# Side-chain substitutions in a minibinder against a DUF4286 protein

The target was a DUF4286 domain-containing protein from Flavobacteriales.

Target sequence: MSIISLTFHSIPSIEAEWKDYVQTTLIQLAENLYDAERYILSEVDSEMINEGSNTNLLLMFANDEKREDFMLNEFENIRERIESKFGDQVLIFKTFLNAMKMRV

Starting binder sequence: STYIVSEDDLIATVRAEISSGGRIYDAEIELYRVDGKTIGISRVRDRATGKLVAEIGLKDRDYVVEYATVPELVVKRIASALALVMLRVAQ

Computed backbone of the complex, before any changes:
């Protein structure tokens, strides 16, 4: 299982606008990613976060080819939408993970 | 540096891409297992120039900025996000 972890860090001044965007737009973008086997959208609950907030989107793909297709066809559109609305007030942190072990 | 690690304790390397206002940074995070704890050393580079712009030490739920040439707010936001990745790997 090939995974993309997207973490969105929003600054405090736009927290209400960001939460609304997550609940209306980001959730729908994630629902429409039919090539992903599963997604998990989470609000990060961490003591380390003392300025702003973090939202995490895990996208799980059957294989590396499906993950690459997402990067080529979908990711830039998502990034551009968020940057157009929030500029540098939302930082997008992307990392690639490969599942080593899962308990289902 | 604040956290002491040895090459023999290296357990993983993680790569991340960070996008902020049209700028892209590449982070390489080395994870070490030392005395039952996981320590991360992250090196962050500006993709456009290839220059190292930050080095961040990560341990448990804390981080230390060893140096940075980008604004403090950018570093704090990167460190916060990198700490979350390390917590998942360390679990």

All structures and outcomes here were computed, and none was confirmed by experiment.

## The binder's first strand and helix

Trial 1 was S19L/R77V. Binder Ser19, in the first strand, had hydrogen-bonded backbone to backbone with target Ile92. Binder Arg77, in the helix, had lain against target His9 and Leu91, with hydrogen bonds to the His9 side chain and the backbone of His9 and Asp88. The prediction marked the pair as probably a worse binder, so the starting design remained the baseline. No reliable pose emerged, and the loss could not be assigned to either substitution.

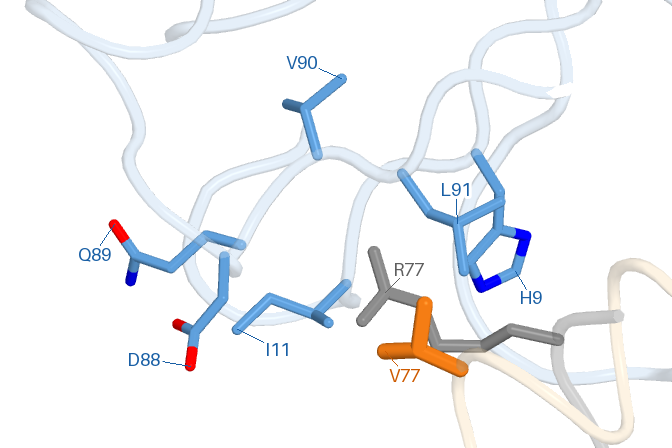
R77V near target His9, Asp88 and Leu91, with the old side chain in gray, the new one in orange and target residues in blue. Only one of the repeated predictions is pictured each time, with dashes for its possible hydrogen bonds; only those that persist from model to model count as bonds in the text.

Trial 2, S20Y, replaced a first-strand serine that had rested on target Leu91. The computed result: a worse binder. The variant could not be placed with confidence, so crowding by the much larger ring was only a possible explanation.

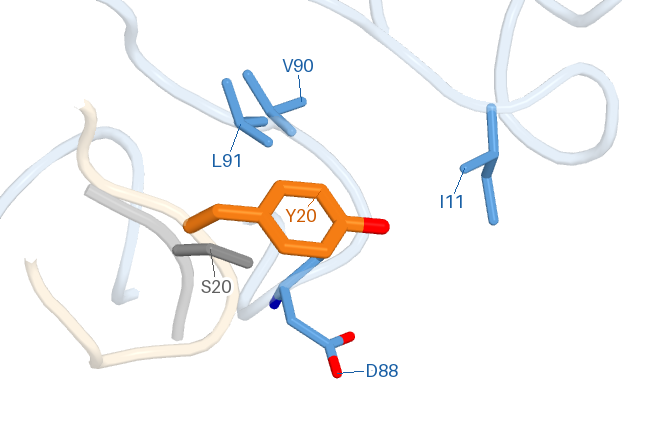
S20Y laid onto the earlier design's pose, near target Ile11, Asp88 and Leu91.

Trial 3 was A16Q/L73Y. In the binder's first strand, Ala16 had touched target Phe93, while Leu73 in its helix had only grazed target Glu51. The model suggested that the pair left affinity higher than before, and this variant became the baseline. Gln16 kept the Phe93 contact and added a hydrogen bond to target Thr95, while Tyr73 brushed target Leu91. Binder Arg77 rearranged its contacts, and binder Ile18 lost touch with Leu91. An amide reaching a hydroxyl was a plausible benefit, but neither substitution was tested alone.

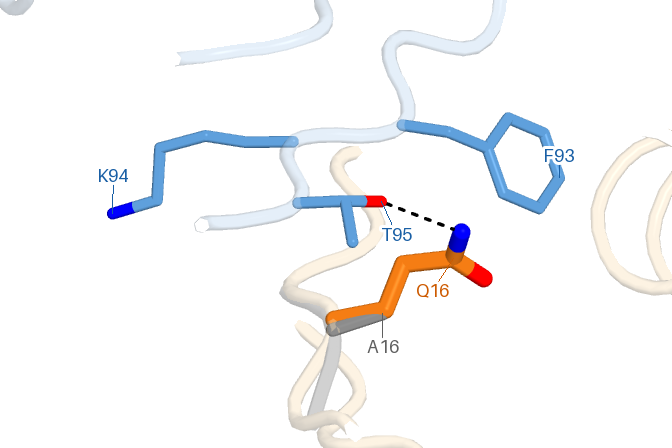
A16Q beside target Phe93, Lys94 and Thr95.

Trial 4, R88F, changed a helix arginine that had hydrogen-bonded to target Ser5 and Asn56 and leaned on Leu97. Carrying R88F, the binder was expected to attach less firmly. Phe88 lay against Asn56, but its ring could not replace the hydrogen bonds, which suggested that this patch favored a polar partner.

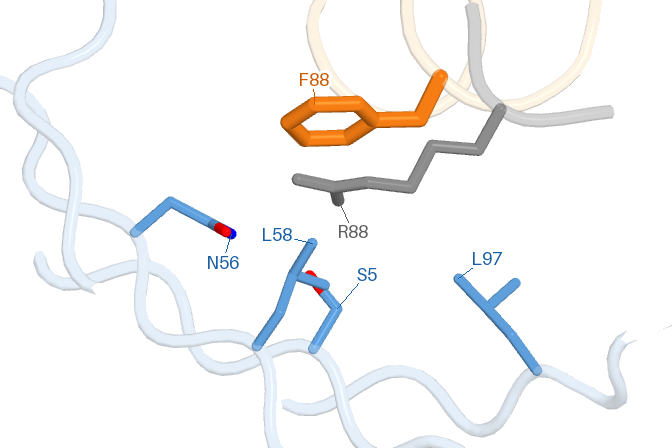
R88F among target Ser5, Asn56, Leu58 and Leu97.

## The paired strands, the loop and the helix face

Trial 5 was E17W. Binder Glu17 had engaged target Lys94 through a backbone hydrogen bond, side-chain packing and a salt bridge. By prediction, this was probably a far worse binder. No dependable pose was found. Exchanging a carboxylate for a bulky neutral ring presumably cost the charge pairing with the lysine.

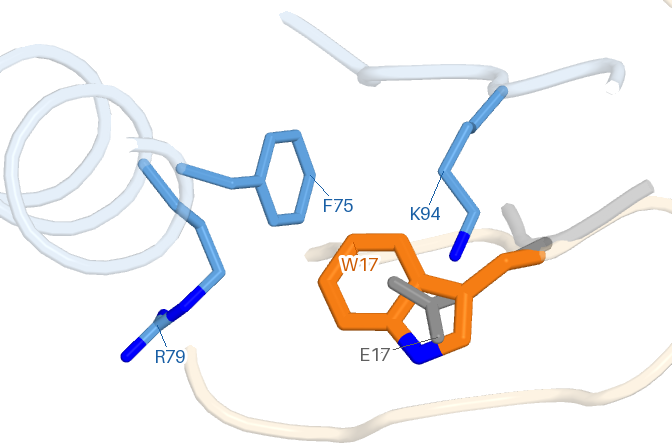
E17W near target Phe75, Arg79 and Lys94.

Trial 6 was R61V/L84R. Arg61, in a binder loop, had formed a salt bridge with target Glu47, and binder Leu84 had sat against target Thr7 and Val44. The predicted outcome: a much worse binder. The binding geometry was left uncertain. Removing the salt bridge or putting a charge into a largely nonpolar contact could each have hurt, and the trial did not separate them.

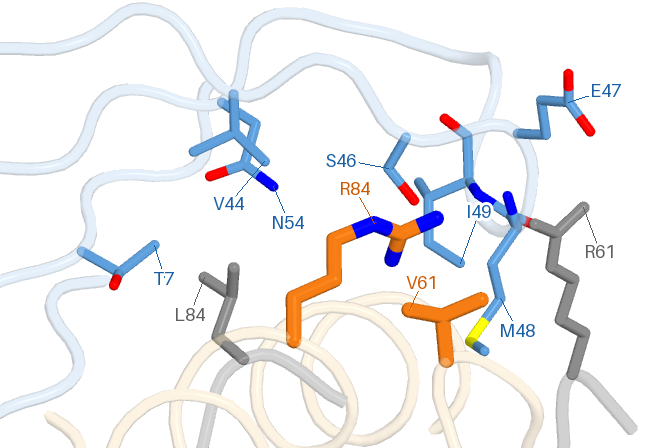
R61V/L84R laid onto the earlier design's pose, near target Thr7, Val44, Glu47 and Met48.

## Around target Phe93 and Lys94

Trial 7, A81L, replaced a helix alanine that had rested on target Phe93. The model suggested that A81L left affinity far lower than before. It gave no trustworthy pose, but the space where a methyl group had fitted may have been too tight for a bulky, wholly nonpolar side chain.

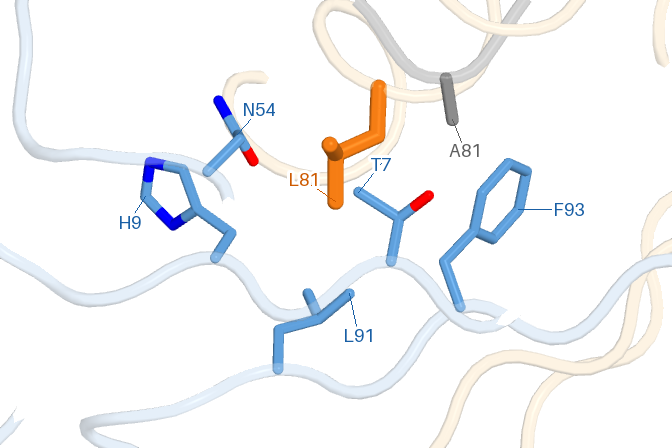
A81L among target Thr7, His9, Leu91 and Phe93.

Trial 8, A81N, changed the same alanine beside target Phe93. Carrying A81N, the binder was predicted to attach more firmly, and the substitution joined A16Q/L73Y in the baseline. Asn81 kept the Phe93 contact and also reached target His9, with both packing and a hydrogen bond. Binder Gln16 settled against target Thr95, and binder Ser20 against target Leu91. A compact amide seemed to suit a site bordered by an aromatic ring and a polar histidine.

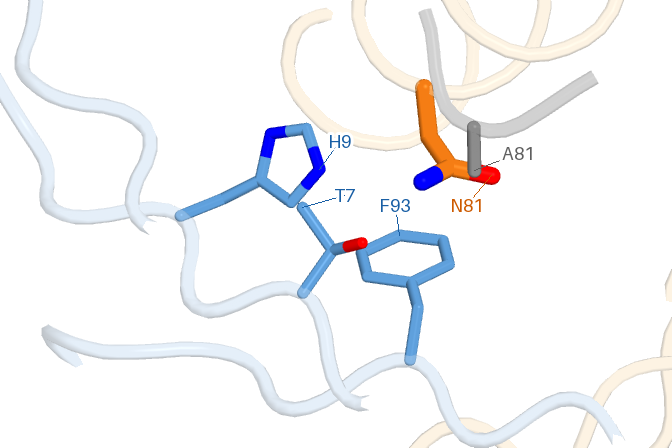
A81N beside target Thr7, His9 and Phe93.

Trial 9, E17P, returned to the binder glutamate that had paired with target Lys94 through both backbone and side chain. The calculation marked it as probably a much worse binder. No reliable complex was modelled. Proline lacks both the negative charge and a backbone NH, and it fits poorly in strands, so it likely disturbed the strand pairing as well as the salt bridge.

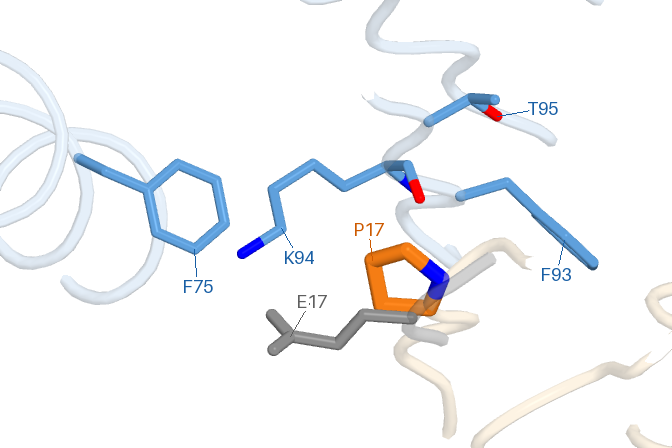
E17P laid onto the earlier design's pose, near target Phe93, Lys94 and Thr95.

Trial 10, N81Y, replaced the binder asparagine that had hydrogen-bonded to target His9 and touched Phe93. The modelled result: a far worse binder. Tyr81 lay against target Thr7 and Phe93 and hydrogen-bonded to Thr95, but no longer met His9. Binder Gln16 and Ser20 lost the packing gained in trial 8, although binder Arg61 and Arg77 picked up some polar contacts. Taken with leucine, this suggested a size limit at position 81 that new contacts could not offset.

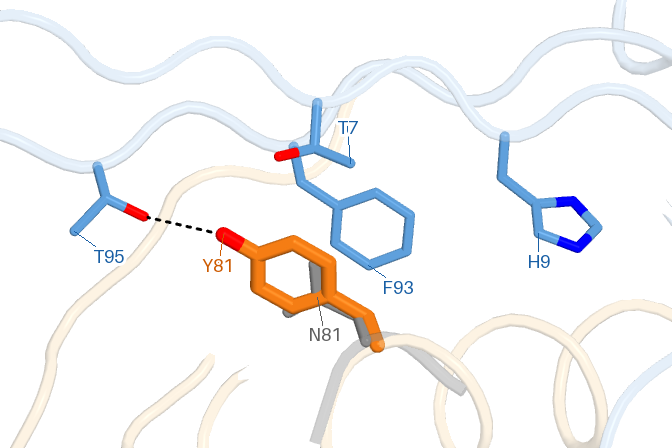
N81Y among target Thr7, His9, Phe93 and Thr95.

## Light contacts and their surroundings

Trial 11, Y63P, changed a tyrosine in the binder's fifth strand that had leaned on target Ile49. The model suggested that Y63P left affinity about where it was, and the baseline was kept. Pro63 made no lasting target contact, while binder Tyr73 and Val74 closed onto target Leu91. Either the Ile49 contact mattered little or the new packing made up for it.

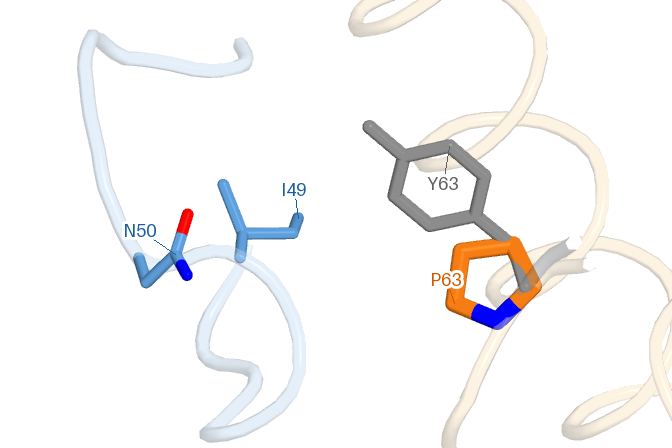
Y63P beside target Ile49 and Asn50.

Trial 12, I78Q, replaced a helix isoleucine that had only skimmed target Phe93. Carrying I78Q, the binder was expected to attach much less firmly. Gln78 touched Phe93 just as lightly, but binder Tyr63 lost its packing on target Ile49, and binder Ser80 and Asn81 lost their hydrogen bonds to target Asn54 and His9, respectively. The isoleucine may have held the helix in position through nonpolar packing within the binder.

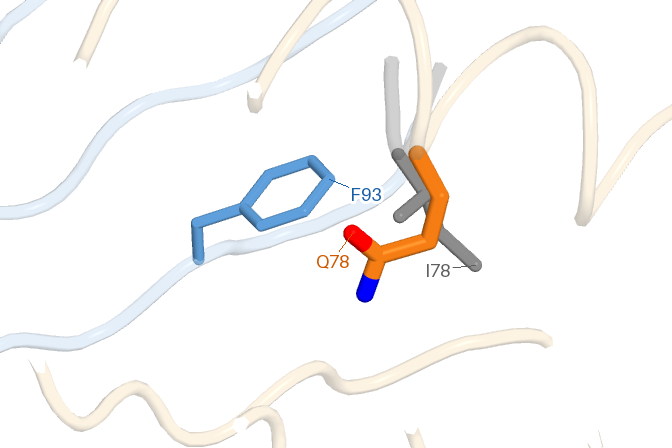
I78Q near target Phe93.

Trial 13 was I18V/R61F. Binder Ile18 had rested on target Phe93, and in this baseline binder Arg61 had merely brushed target Met48 and Ile49. The prediction was that this was probably a neutral change, and it was not carried forward. Val18 still met Phe93, and Phe61 lay against target Glu47. Valine apparently preserved what isoleucine offered, although opposing effects of the two substitutions could have cancelled.

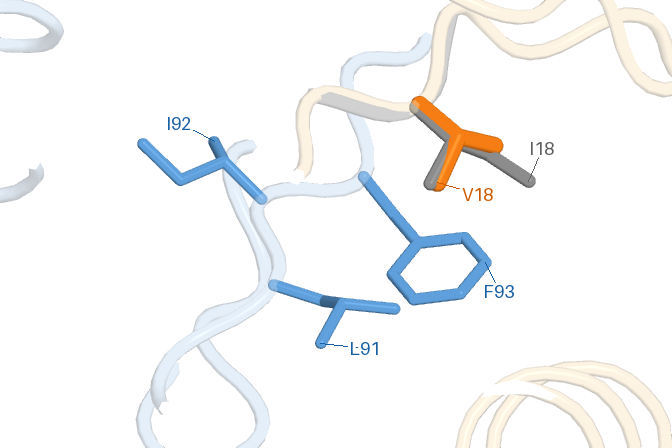
I18V beside target Leu91, Ile92 and Phe93.

Trial 14, I4D, changed a binder loop residue that had no consistent contact with the target. The computed outcome: essentially no change in binding, and the baseline stood. Asp4 also stayed clear of the target, which probably explained why so large a chemical change was tolerated.

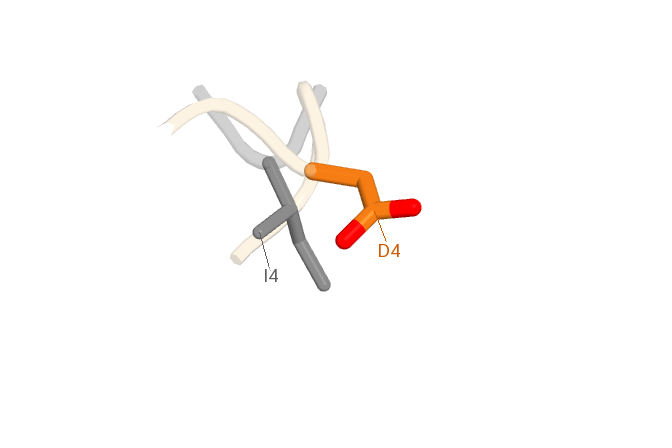
I4D, with no target residue close enough to be drawn.

## Along the target strand from Leu91 to Lys94

Trial 15 was E17D/A83M. Binder Glu17 had paired with target Lys94, and binder Ala83, in the helix, had touched target Met48. The model suggested that the pair left affinity lower than before. Asp17 retained the backbone hydrogen bond, packing and salt bridge, and Met83 still met Met48. The contacts did not explain the loss or show which substitution caused it.

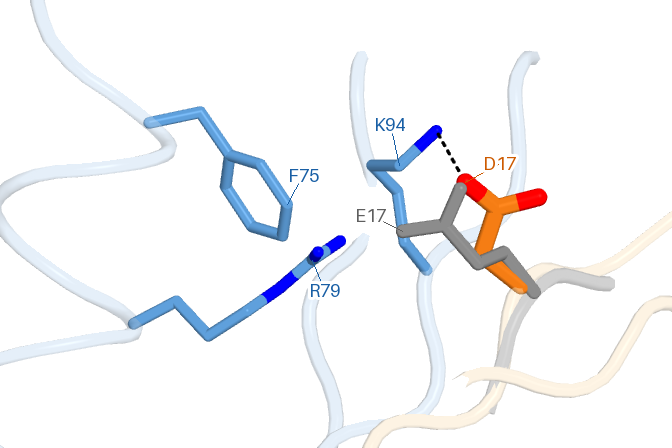
E17D near target Phe75, Arg79 and Lys94.

Trial 16, I18M, replaced the first-strand isoleucine that had lain on target Phe93. Carrying I18M, the binder was predicted to attach far less firmly. Met18 reached both Leu91 and Phe93 of the target, and binder Arg61 gained a salt bridge with target Glu47, but binder Asn81 lost its hydrogen bond to target His9. Isoleucine and valine both branch at the beta carbon and favor strands, so the longer, more flexible methionine may have supported the local shape less well.

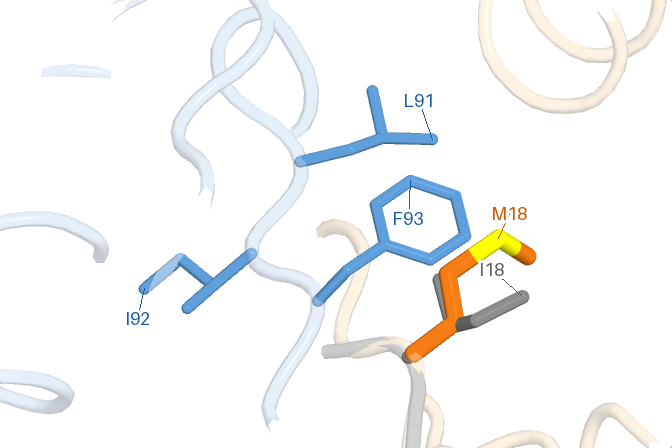
I18M beside target Leu91, Ile92 and Phe93.

Trial 17 was R77A. In the baseline, binder Arg77 had lain against target His9 and Leu91 and hydrogen-bonded to the backbone of Glu51. The prediction marked R77A as probably a far better binder, and it became the baseline. Ala77 nestled against target His9, Leu91 and Phe93, and binder Tyr73 and Val74 gained packing on Leu91. Binder Gln16 lost its packing on target Thr95, and binder Asn81 its hydrogen bond to His9, so that bond was evidently dispensable here. Removing the long charged side chain likely let the helix seat more closely on a mostly nonpolar surface.

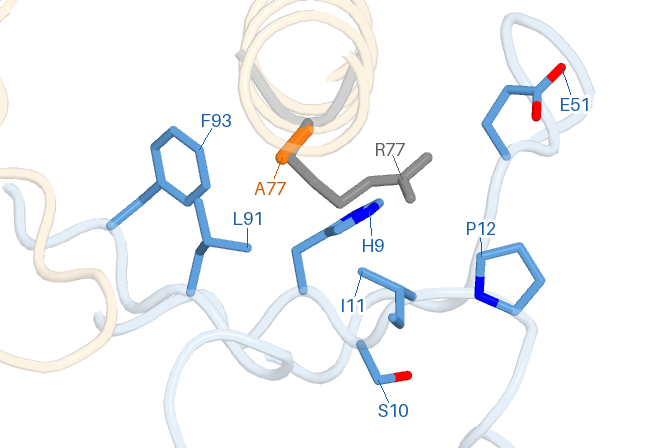
R77A among target His9, Glu51, Leu91 and Phe93.

## The whole interface

The best design of the series carried A16Q/L73Y/R77A/A81N. It was predicted to bind far better than the start, and its interface was modelled with confidence.

Final binder sequence: STYIVSEDDLIATVRQEISSGGRIYDAEIELYRVDGKTIGISRVRDRATGKLVAEIGLKDRDYVVEYATVPEYVVKAIASNLALVMLRVAQ

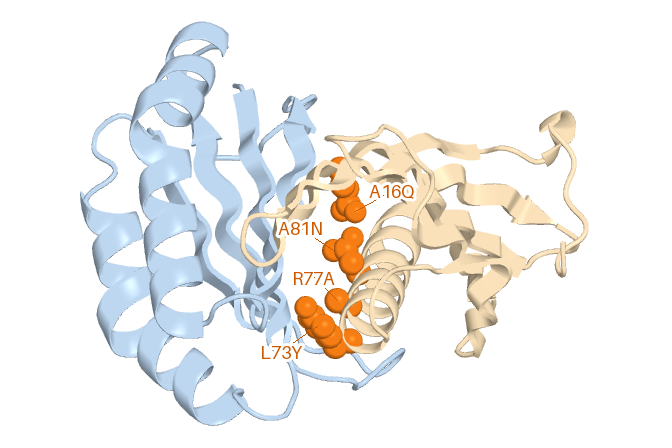
The whole final complex, with the target in pale blue, the binder in pale orange and the side chains that differ from the start as orange spheres.

The predictions favored a binder that paired its first strand with the target backbone at Ile92 and Lys94, and covered target Leu91 and Phe93 from both strand and helix. On the binder's strand, they preferred glutamate at 17 opposite target Lys94, a beta-branched nonpolar residue at 18, and serine over tyrosine at 20. Binder Gln16 and Tyr73 were favored as a pair, and in the final model they hydrogen-bonded to target Thr95 and Asp88, respectively.

On the binder's helix, the predictions favored a small alanine at 77, a nonpolar isoleucine at 78, a compact polar asparagine at 81 and a hydrogen-bonding arginine at 88. The final model also had binder Lys76 in a salt bridge with target Glu51, binder Ser80 bonded to target Asn54, and binder Leu84 against target Val44, though none of these was tested alone. Binder positions 4 and 63 tolerated the substitutions tried.

The changes to avoid, by these predictions, were tryptophan or proline at 17, methionine at 18, glutamine at 78, bulky side chains at 20 and 81, and phenylalanine at 88. Around target His9, Leu91 and Phe93, a close fit appeared to count for more than a long side chain reaching extra partners.